A surface that mixes greasy and charged side chains sets a binder two tasks at once. It has to cover aromatic and aliphatic groups closely, while leaving nearby carboxylates either in water or with a polar partner. The site here poses that problem on a face made mostly of β-strands, in a TubC N-terminal docking domain-containing protein from Bacillaceae.

The target sequence, which may be one domain of the protein: MISQLLNEMYHLNIQLNIKDEKISLIYEDGVLTNDLKQKIKFNKKYLMKRLVENEIAIKKGFQIYNHGDLYEYRYGLGAFIYIERDLEGKSSAWIANYAKNENKPYKVTMISSNTTFDAAFNKAAGFIDWLNKKNGRRVG

The starting binder, a nanobody of 115 residues: QVQLVESGGGLVQAGGSLRLSCAASGFTFDIFLMAWYRQAPGKEREWVAAINLPGLITKYADSVKGRFTISRDNAKNTVYLQMNSLKPEDTAVYYCYVRGPHGYWGQGTQVTVSA

Backbone model:
Amino acid sequence: MISQLLNEMYHLNIQLNIKDEKISLIYEDGVLTNDLKQKIKFNKKYLMKRLVENEIAIKKGFQIYNHGDLYEYRYGLGAFIYIERDLEGKSSAWIANYAKNENKPYKVTMISSNTTFDAAFNKAAGFIDWLNKKNGRRVG
Amino acid sequence: QVQLVESGGGLVQAGGSLRLSCAASGFTFDIFLMAWYRQAPGKEREWVAAINLPGLITKYADSVKGRFTISRDNAKNTVYLQMNSLKPEDTAVYYCYVRGPHGYWGQGTQVTVSA
């Protein structure tokens, strides 16, 4: 589980950077065990993919939670777009609308279900682009 | 600080039922997913069931579908796992997991199913 591995590294204050398809780690002496080092090396391709996905989502204006398990974009008062990874690694995207001071949405509109992250992200980003065009803003 | 307290574990005969609870406290943010994992001795921790914040989506591991039901009481910030038709293979430590800005784990509760 990539999010769990990234979360373990976060709690150990291990920073992960990617340059030119290489991973570099910044950490205090003694925190990077051989077992953890092996996990990072074994999952290098998936870690790199997640960091790129998260960078793209952040640039699009998403907030990310738990290292890319949930992505949130606010487009209005009580109006949000979510992308969520399930525990099997599939992604879904939906729109949630909330009444003032309510933490349960009064409306949920699924726009992608049980797909790849790329497919879910492309649908969510398309909706954002549509919103920005409708509101007179041009997105890139 | 975020705290997760599991309860409801114990010893039960095969075919019996248990209801696990996980009370979550110390949050200043919405919890979008609550889940149960389990770990048998000598095995890796595996997910069992999940429920997201709206309570619209529940998901189950194939080994527990039709036998286990996850539910959530938002007023109590509590997630439940109703476990029916228990099998010896369900013997494990059961962990509560919540997704916030980071992943948070409970301490675990033991479930033992005797033949």

Every structure and binding outcome here is a computer prediction, with nothing measured at the bench. Residues are numbered sequentially along each chain, not by an antibody scheme. Each variant is built on and compared with the best design so far, called the parent sequence.

## Variant 1: F32Y

The first mutation adds a hydroxyl to F32 in the binder's CDR1 loop. The starting design has no reliable placement on the target, so F32 has no contacts to describe. The change is predicted to impair binding. The variant cannot be placed either, which leaves the result unexplained, and the starting design remains the parent sequence.

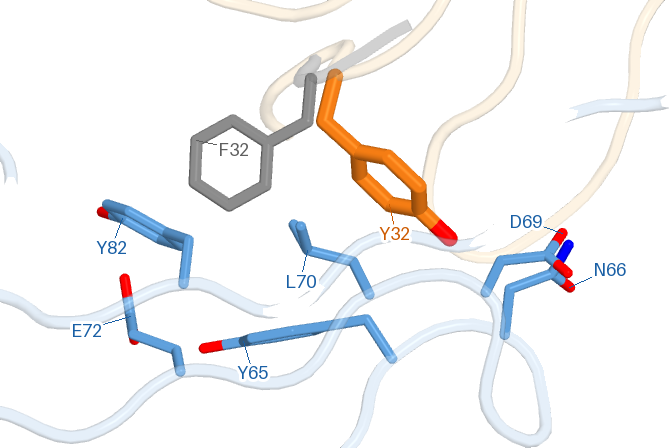
F32Y, with the old side chain in gray, the new one in orange and target residues, including Y65, L70 and Y82, in blue. These views use one predicted model apiece and draw its polar contacts as dashes; only those that persist from model to model count as bonds in the text.

## Variant 2: F27L, K59T and P101R

One mutation falls in each CDR, again with no dependable earlier contacts for comparison. Together they are predicted to improve binding greatly, and all three are carried forward.

The nanobody now docks in a defined way. Its R101 lies against target Y65, forms a backbone hydrogen bond with N66 and makes a salt bridge to E72. Binder L27 only grazes target N103, as binder T59 does target E88. Replacing proline may free CDR3 to fit the surface, but the gain belongs to the three mutations as a group.

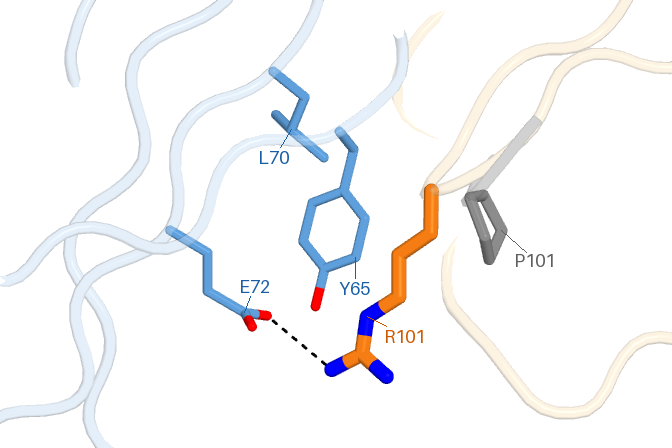
P101R near target Y65, L70 and E72, with the old binder overlaid on the new pose.

## Variant 3: L27E, F32L and R99K

In the parent sequence, L27 brushes target N103, and F32 rests against target Y82 and W94. Binder R99 forms salt bridges with target D69 and E84 and a hydrogen bond to the backbone of R85. This combination is expected to hurt badly, and no reliable docking remains. Lysine probably cannot reproduce arginine's spread of hydrogen bonds, and leucine lacks a flat aromatic face, though the individual effects cannot be separated.

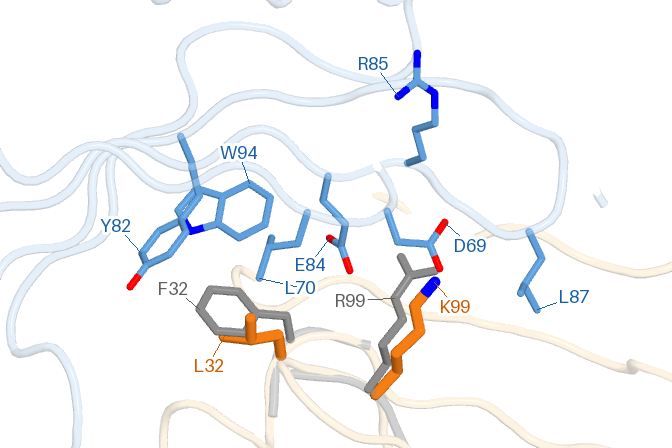
R99K and F32L, with target D69, Y82, E84, R85 and W94.

## Variant 4: L33Y

Binder L33, in CDR1, sits against target L87. With tyrosine there, the design underperforms by a wide margin in silico and has no settled position on the target. A plausible reason is that the longer, rigid ring does not fit where the two leucines meet.

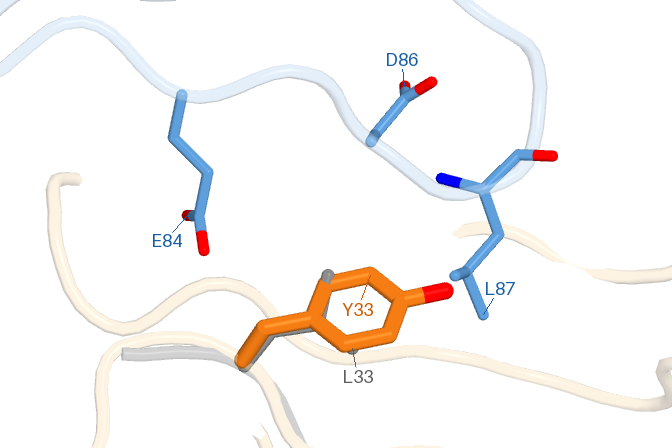
L33Y overlaid on the parent's pose, beside target E84, D86 and L87.

## Variant 5: R101F

This mutation replaces the CDR3 arginine that contacts target Y65, N66 and E72. Predicted binding is essentially unchanged, and the parent sequence keeps R101. The phenylalanine still leans on Y65 but makes neither the hydrogen bond nor the salt bridge. Those polar contacts therefore seem dispensable, at least when a ring covers the tyrosine.

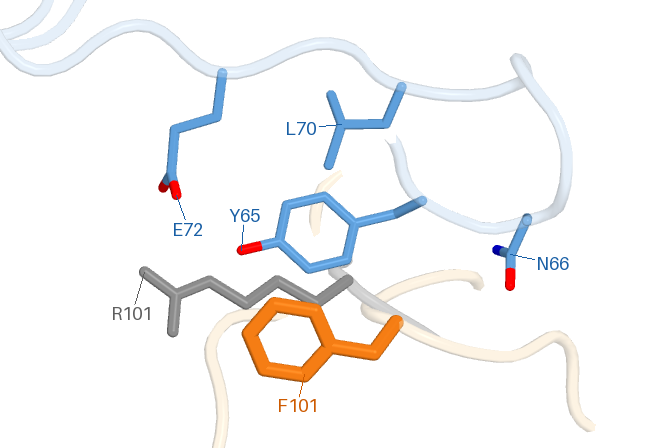
R101F among target Y65, N66, L70 and E72.

## Variant 6: F32W, L53W and R101S

Binder F32 lies against target Y82 and W94, binder L53 just reaches target P105, and binder R101 engages target Y65, N66 and E72. Changing all three is predicted to impair binding severely. No dependable complex emerges. The tryptophans may crowd the interface, and serine may be too small to cover Y65, but no single mutation can be blamed.

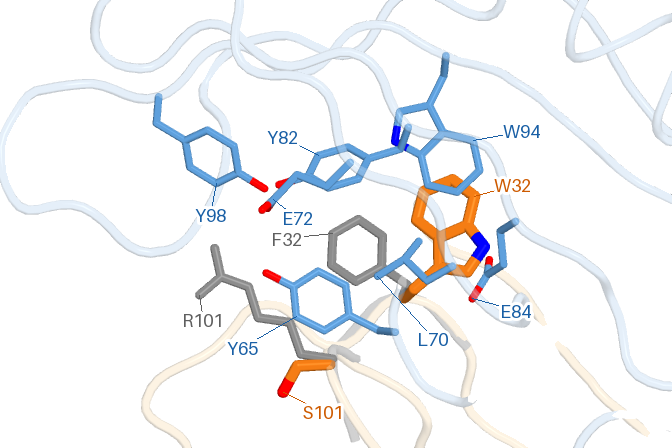
F32W and R101S superimposed on the parent's pose, with target Y65, E72, Y82 and W94.

## Variant 7: F29S

Binder F29 makes only glancing contact with target N103. Serine in its place is expected to hurt a great deal, and the docking becomes uncertain. So faint a contact hardly explains the loss. The ring may instead support the shape of CDR1 and position its neighbors.

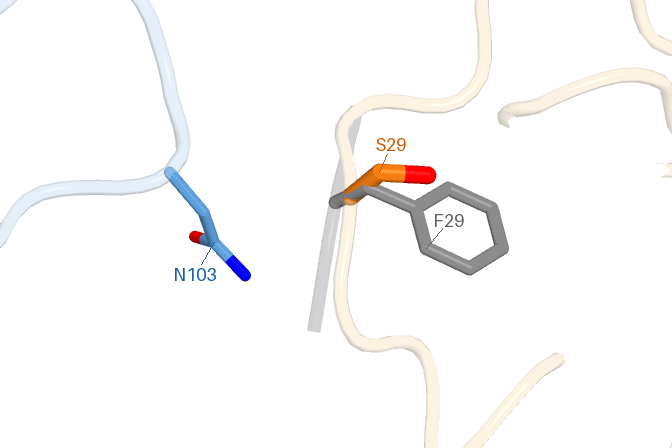
F29S placed on the parent's pose, near target N103.

## Variant 8: L33N

Here the binder leucine that meets target L87 becomes a polar residue of similar size. The variant falls far short of the parent sequence in silico and cannot be placed with confidence. An amide is probably a poor partner for L87, since burying it costs hydrogen bonds to water. Together with L33Y, this suggests that both shape and hydrophobicity matter here.

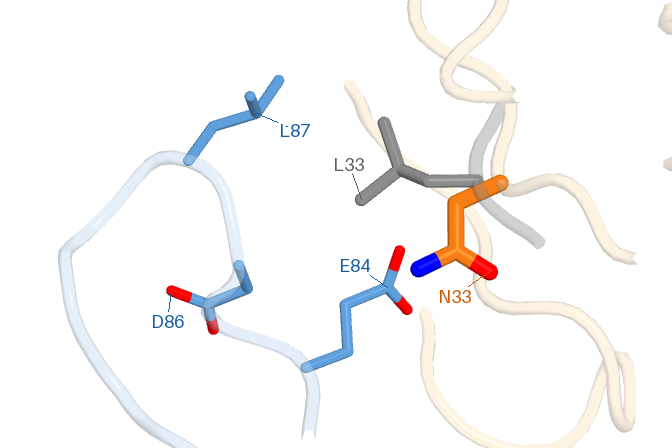
L33N overlaid on the parent's pose, with target E84, D86 and L87.

## Variant 9: D30I

Binder D30 touches target Y98 and forms a hydrogen bond with it. Isoleucine is expected neither to help nor to hurt, so it is not adopted.

I30 keeps the packing without the hydrogen bond. Elsewhere, binder L33 gains a backbone hydrogen bond to target E84 and binder A50 reaches target L87, while binder F32 and N77 lose contact with target W94 and K104, respectively. These gains and losses may roughly cancel.

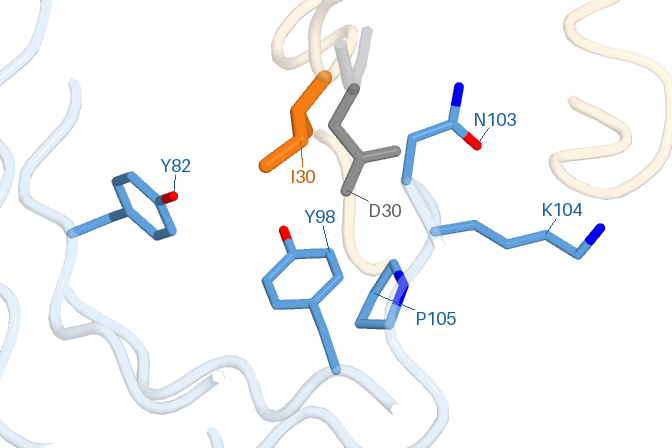
D30I with target Y98, N103, K104 and P105.

## Variant 10: L27F

Binder L27, which skims target N103, returns to the phenylalanine of the starting design. The reversal is predicted to improve binding and enters the parent sequence.

F27 itself still makes little contact with N103. Further along the binder, L33 gains a backbone hydrogen bond to target E84 and packing against D86, and binder A50 meets target L87. The ring probably acts indirectly, by settling CDR1. A successful group of mutations can evidently include one that is better undone.

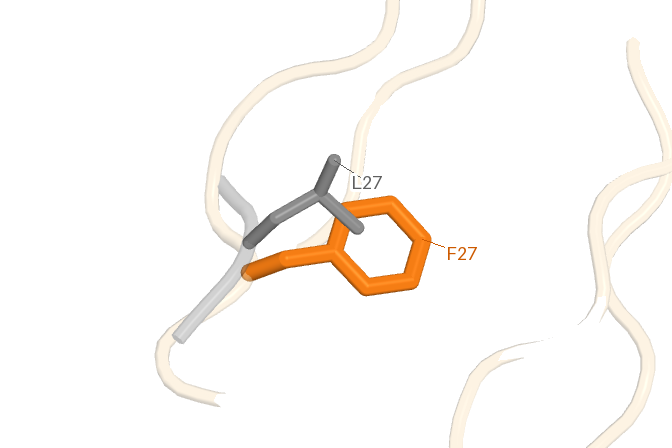
L27F, with no target residue near enough to be drawn.

## Variant 11: I57F

In CDR2, binder I57 rests on target S113. The phenylalanine variant underperforms in silico. Its ring still meets S113, but binder L33 trades its backbone hydrogen bond to target E84 for simple packing and loses touch with target D86. The bulkier side chain may nudge the nanobody out of its closest fit.

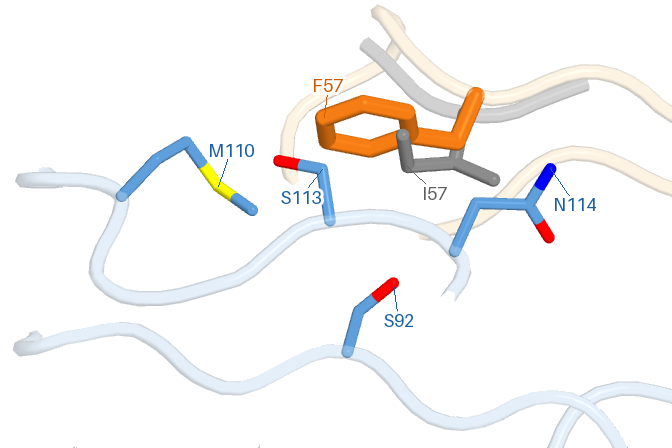
I57F beside target S92, M110, S113 and N114.

## Variant 12: F29S, F32G and L56M

In the parent sequence, F29 grazes target N103, F32 nestles among target L70, Y82 and W94, and L56 contacts target M110. The three mutations are expected to hurt heavily, and they leave no trustworthy docking. F29S was already damaging alone, and glycine presumably empties the space that F32 filled. Nothing separate can be concluded about L56M.

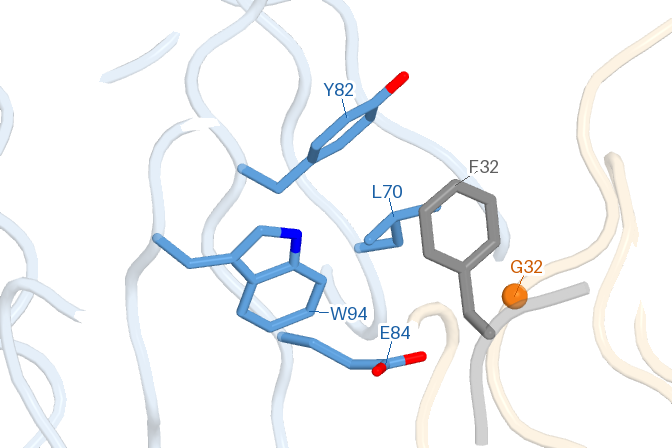
F32G with target L70, Y82, E84 and W94.

## Variant 13: F32A

This mutation alone trims binder F32 to a methyl group, removing the ring that meets target L70, Y82 and W94. It is predicted to impair binding sharply, and the nanobody loses its defined placement. The likely reason is that alanine is too short to cover this hydrophobic patch, which points to F32 as an anchor.

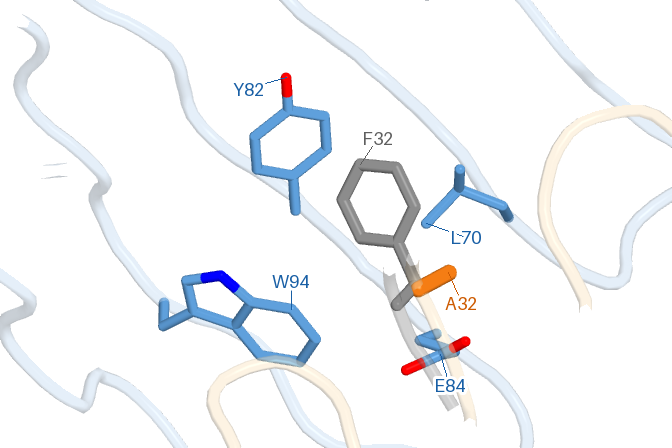
F32A superimposed on the parent's pose, facing target L70, Y82 and W94.

## Variant 14: F29L

Binder F29, still only lightly touching target N103, becomes a smaller hydrophobic residue. The change is expected to hurt. L29 has no consistent target contact, binder L33 shifts its packing from target D86 to E84, and binder R99 loses packing against E84. The penalty is milder than it was for serine, suggesting that leucine supplies some of the ring's support for the loop.

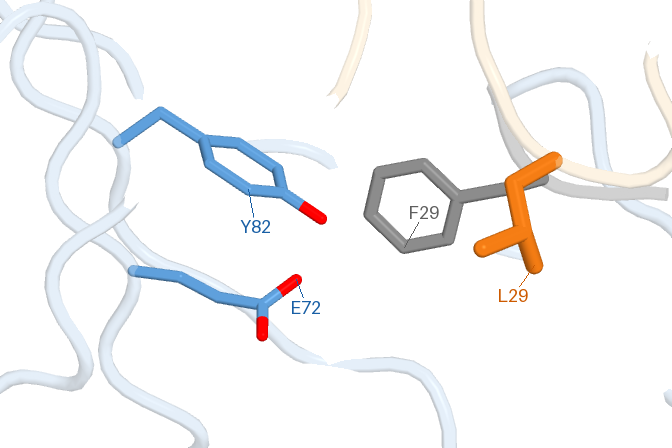
F29L with target E72 and Y82.

## Variant 15: D30P

Proline replaces binder D30, whose side chain lies by target Y98 and which forms a hydrogen bond with it. This variant outperforms the parent sequence in silico and takes its place.

P30 fits against both Y98 and N103 of the target. Binder F29 now reaches target Y65, and framework residue A75 gains a backbone hydrogen bond to target K104. Since isoleucine also removed the charge and brought no benefit, proline's constraint on the backbone is the likelier explanation.

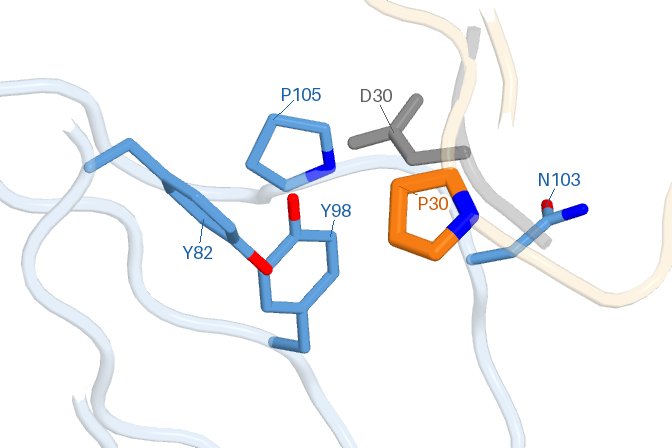
D30P among target Y82, Y98, N103 and P105.

## Variant 16: N52R

Binder N52, in CDR2, makes marginal contact with target E84 and W94. Arginine here is predicted to impair binding strongly, and no convincing complex forms. Although acidic target residues lie nearby, there may be too little room for so long a side chain, and E84 already has a partner in binder R99.

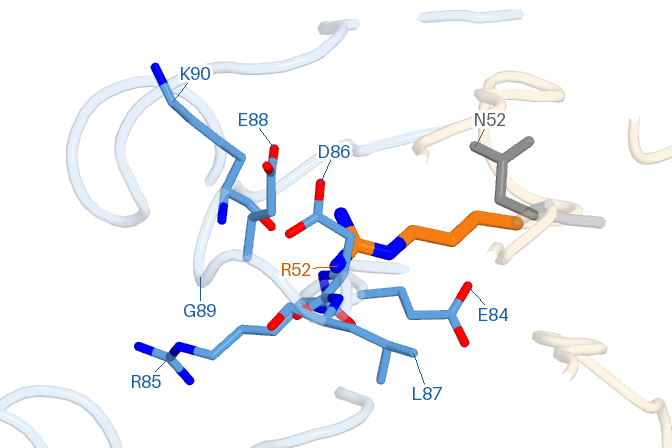
N52R placed on the parent's pose, near target E84, D86, L87 and E88.

## Variant 17: F29G

In the current parent sequence, F29 lies against target Y65 and L70. With its side chain removed, the design underperforms badly in silico.

G29 merely brushes target N103. Binder R101 gains a hydrogen bond to target Y65, but binder F27 and L33 lose their backbone hydrogen bonds to target N103 and E84, and L33 leaves target D86. Such widespread changes fit a ring that both covers the target and organizes CDR1.

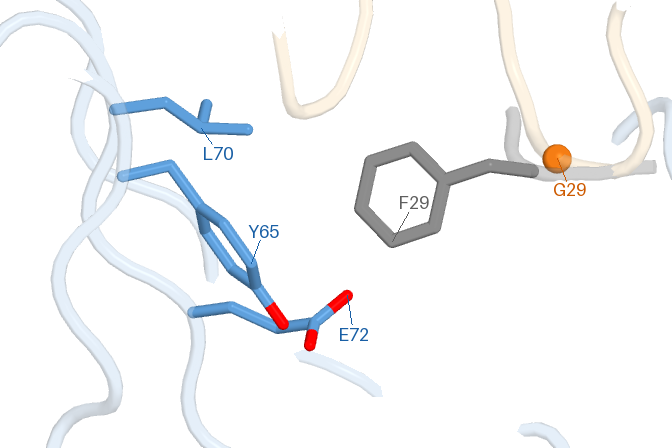
F29G with target Y65, L70 and E72.

## Variant 18: I57Y

Binder I57 now contacts target S113 and N114. Swapping in tyrosine leaves predicted binding about level, so isoleucine stays.

Y57 packs against target D86 and N114 and forms hydrogen bonds with both, while binder T59 gains one to target E88. These bonds may only repay the cost of displacing water and fitting a ring, which would also explain why phenylalanine, with no hydroxyl, fared less well.

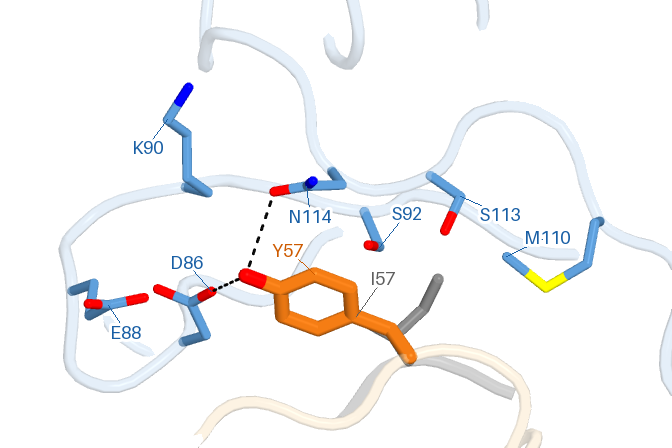
I57Y beside target D86, E88, S113 and N114.

## What this target wants

The best design is variant 15, which differs from the start by D30P, K59T and P101R and far outperforms it in silico.

Its sequence: QVQLVESGGGLVQAGGSLRLSCAASGFTFPIFLMAWYRQAPGKEREWVAAINLPGLITTYADSVKGRFTISRDNAKNTVYLQMNSLKPEDTAVYYCYVRGRHGYWGQGTQVTVSA

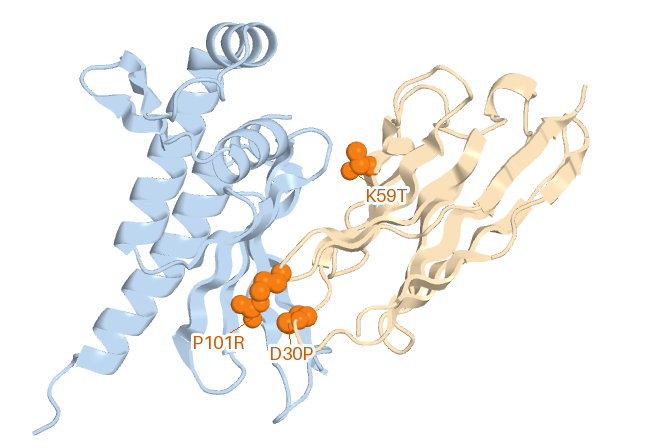
The final complex, with the target in pale blue, the binder in pale orange and the side chains that differ from the start as orange spheres.

The predictions favor a hydrophobic, well-supported CDR1. Binder position 32 suits phenylalanine, against target L70, Y82 and W94, and position 29 suits another, against target Y65 and L70. Leucine at binder position 33 meets target L87 while its backbone bonds to E84. Phenylalanine at 27 and proline at 30 are also preferred, probably because they shape the loop.

In CDR3, the modelled interface pairs R99 with target D69 and E84, although that arginine is never changed alone. Position 101 accepts either arginine or phenylalanine over target Y65. In CDR2, L53, P54 and L56 cover the target's W94, V108 and M110 patch, T59 meets target E88, and position 57 takes isoleucine or tyrosine. Binder Y37, W47 and A50 gather around target L87, a set of contacts that no mutation tests directly.

The predictions argue against shrinking binder F29 or F32, putting a polar or bulky residue at 33, or placing arginine at 52 or phenylalanine at 57. Extra hydrogen bonds and salt bridges do not reliably raise predicted affinity here, so the priority is to preserve the close hydrophobic fit of CDR1.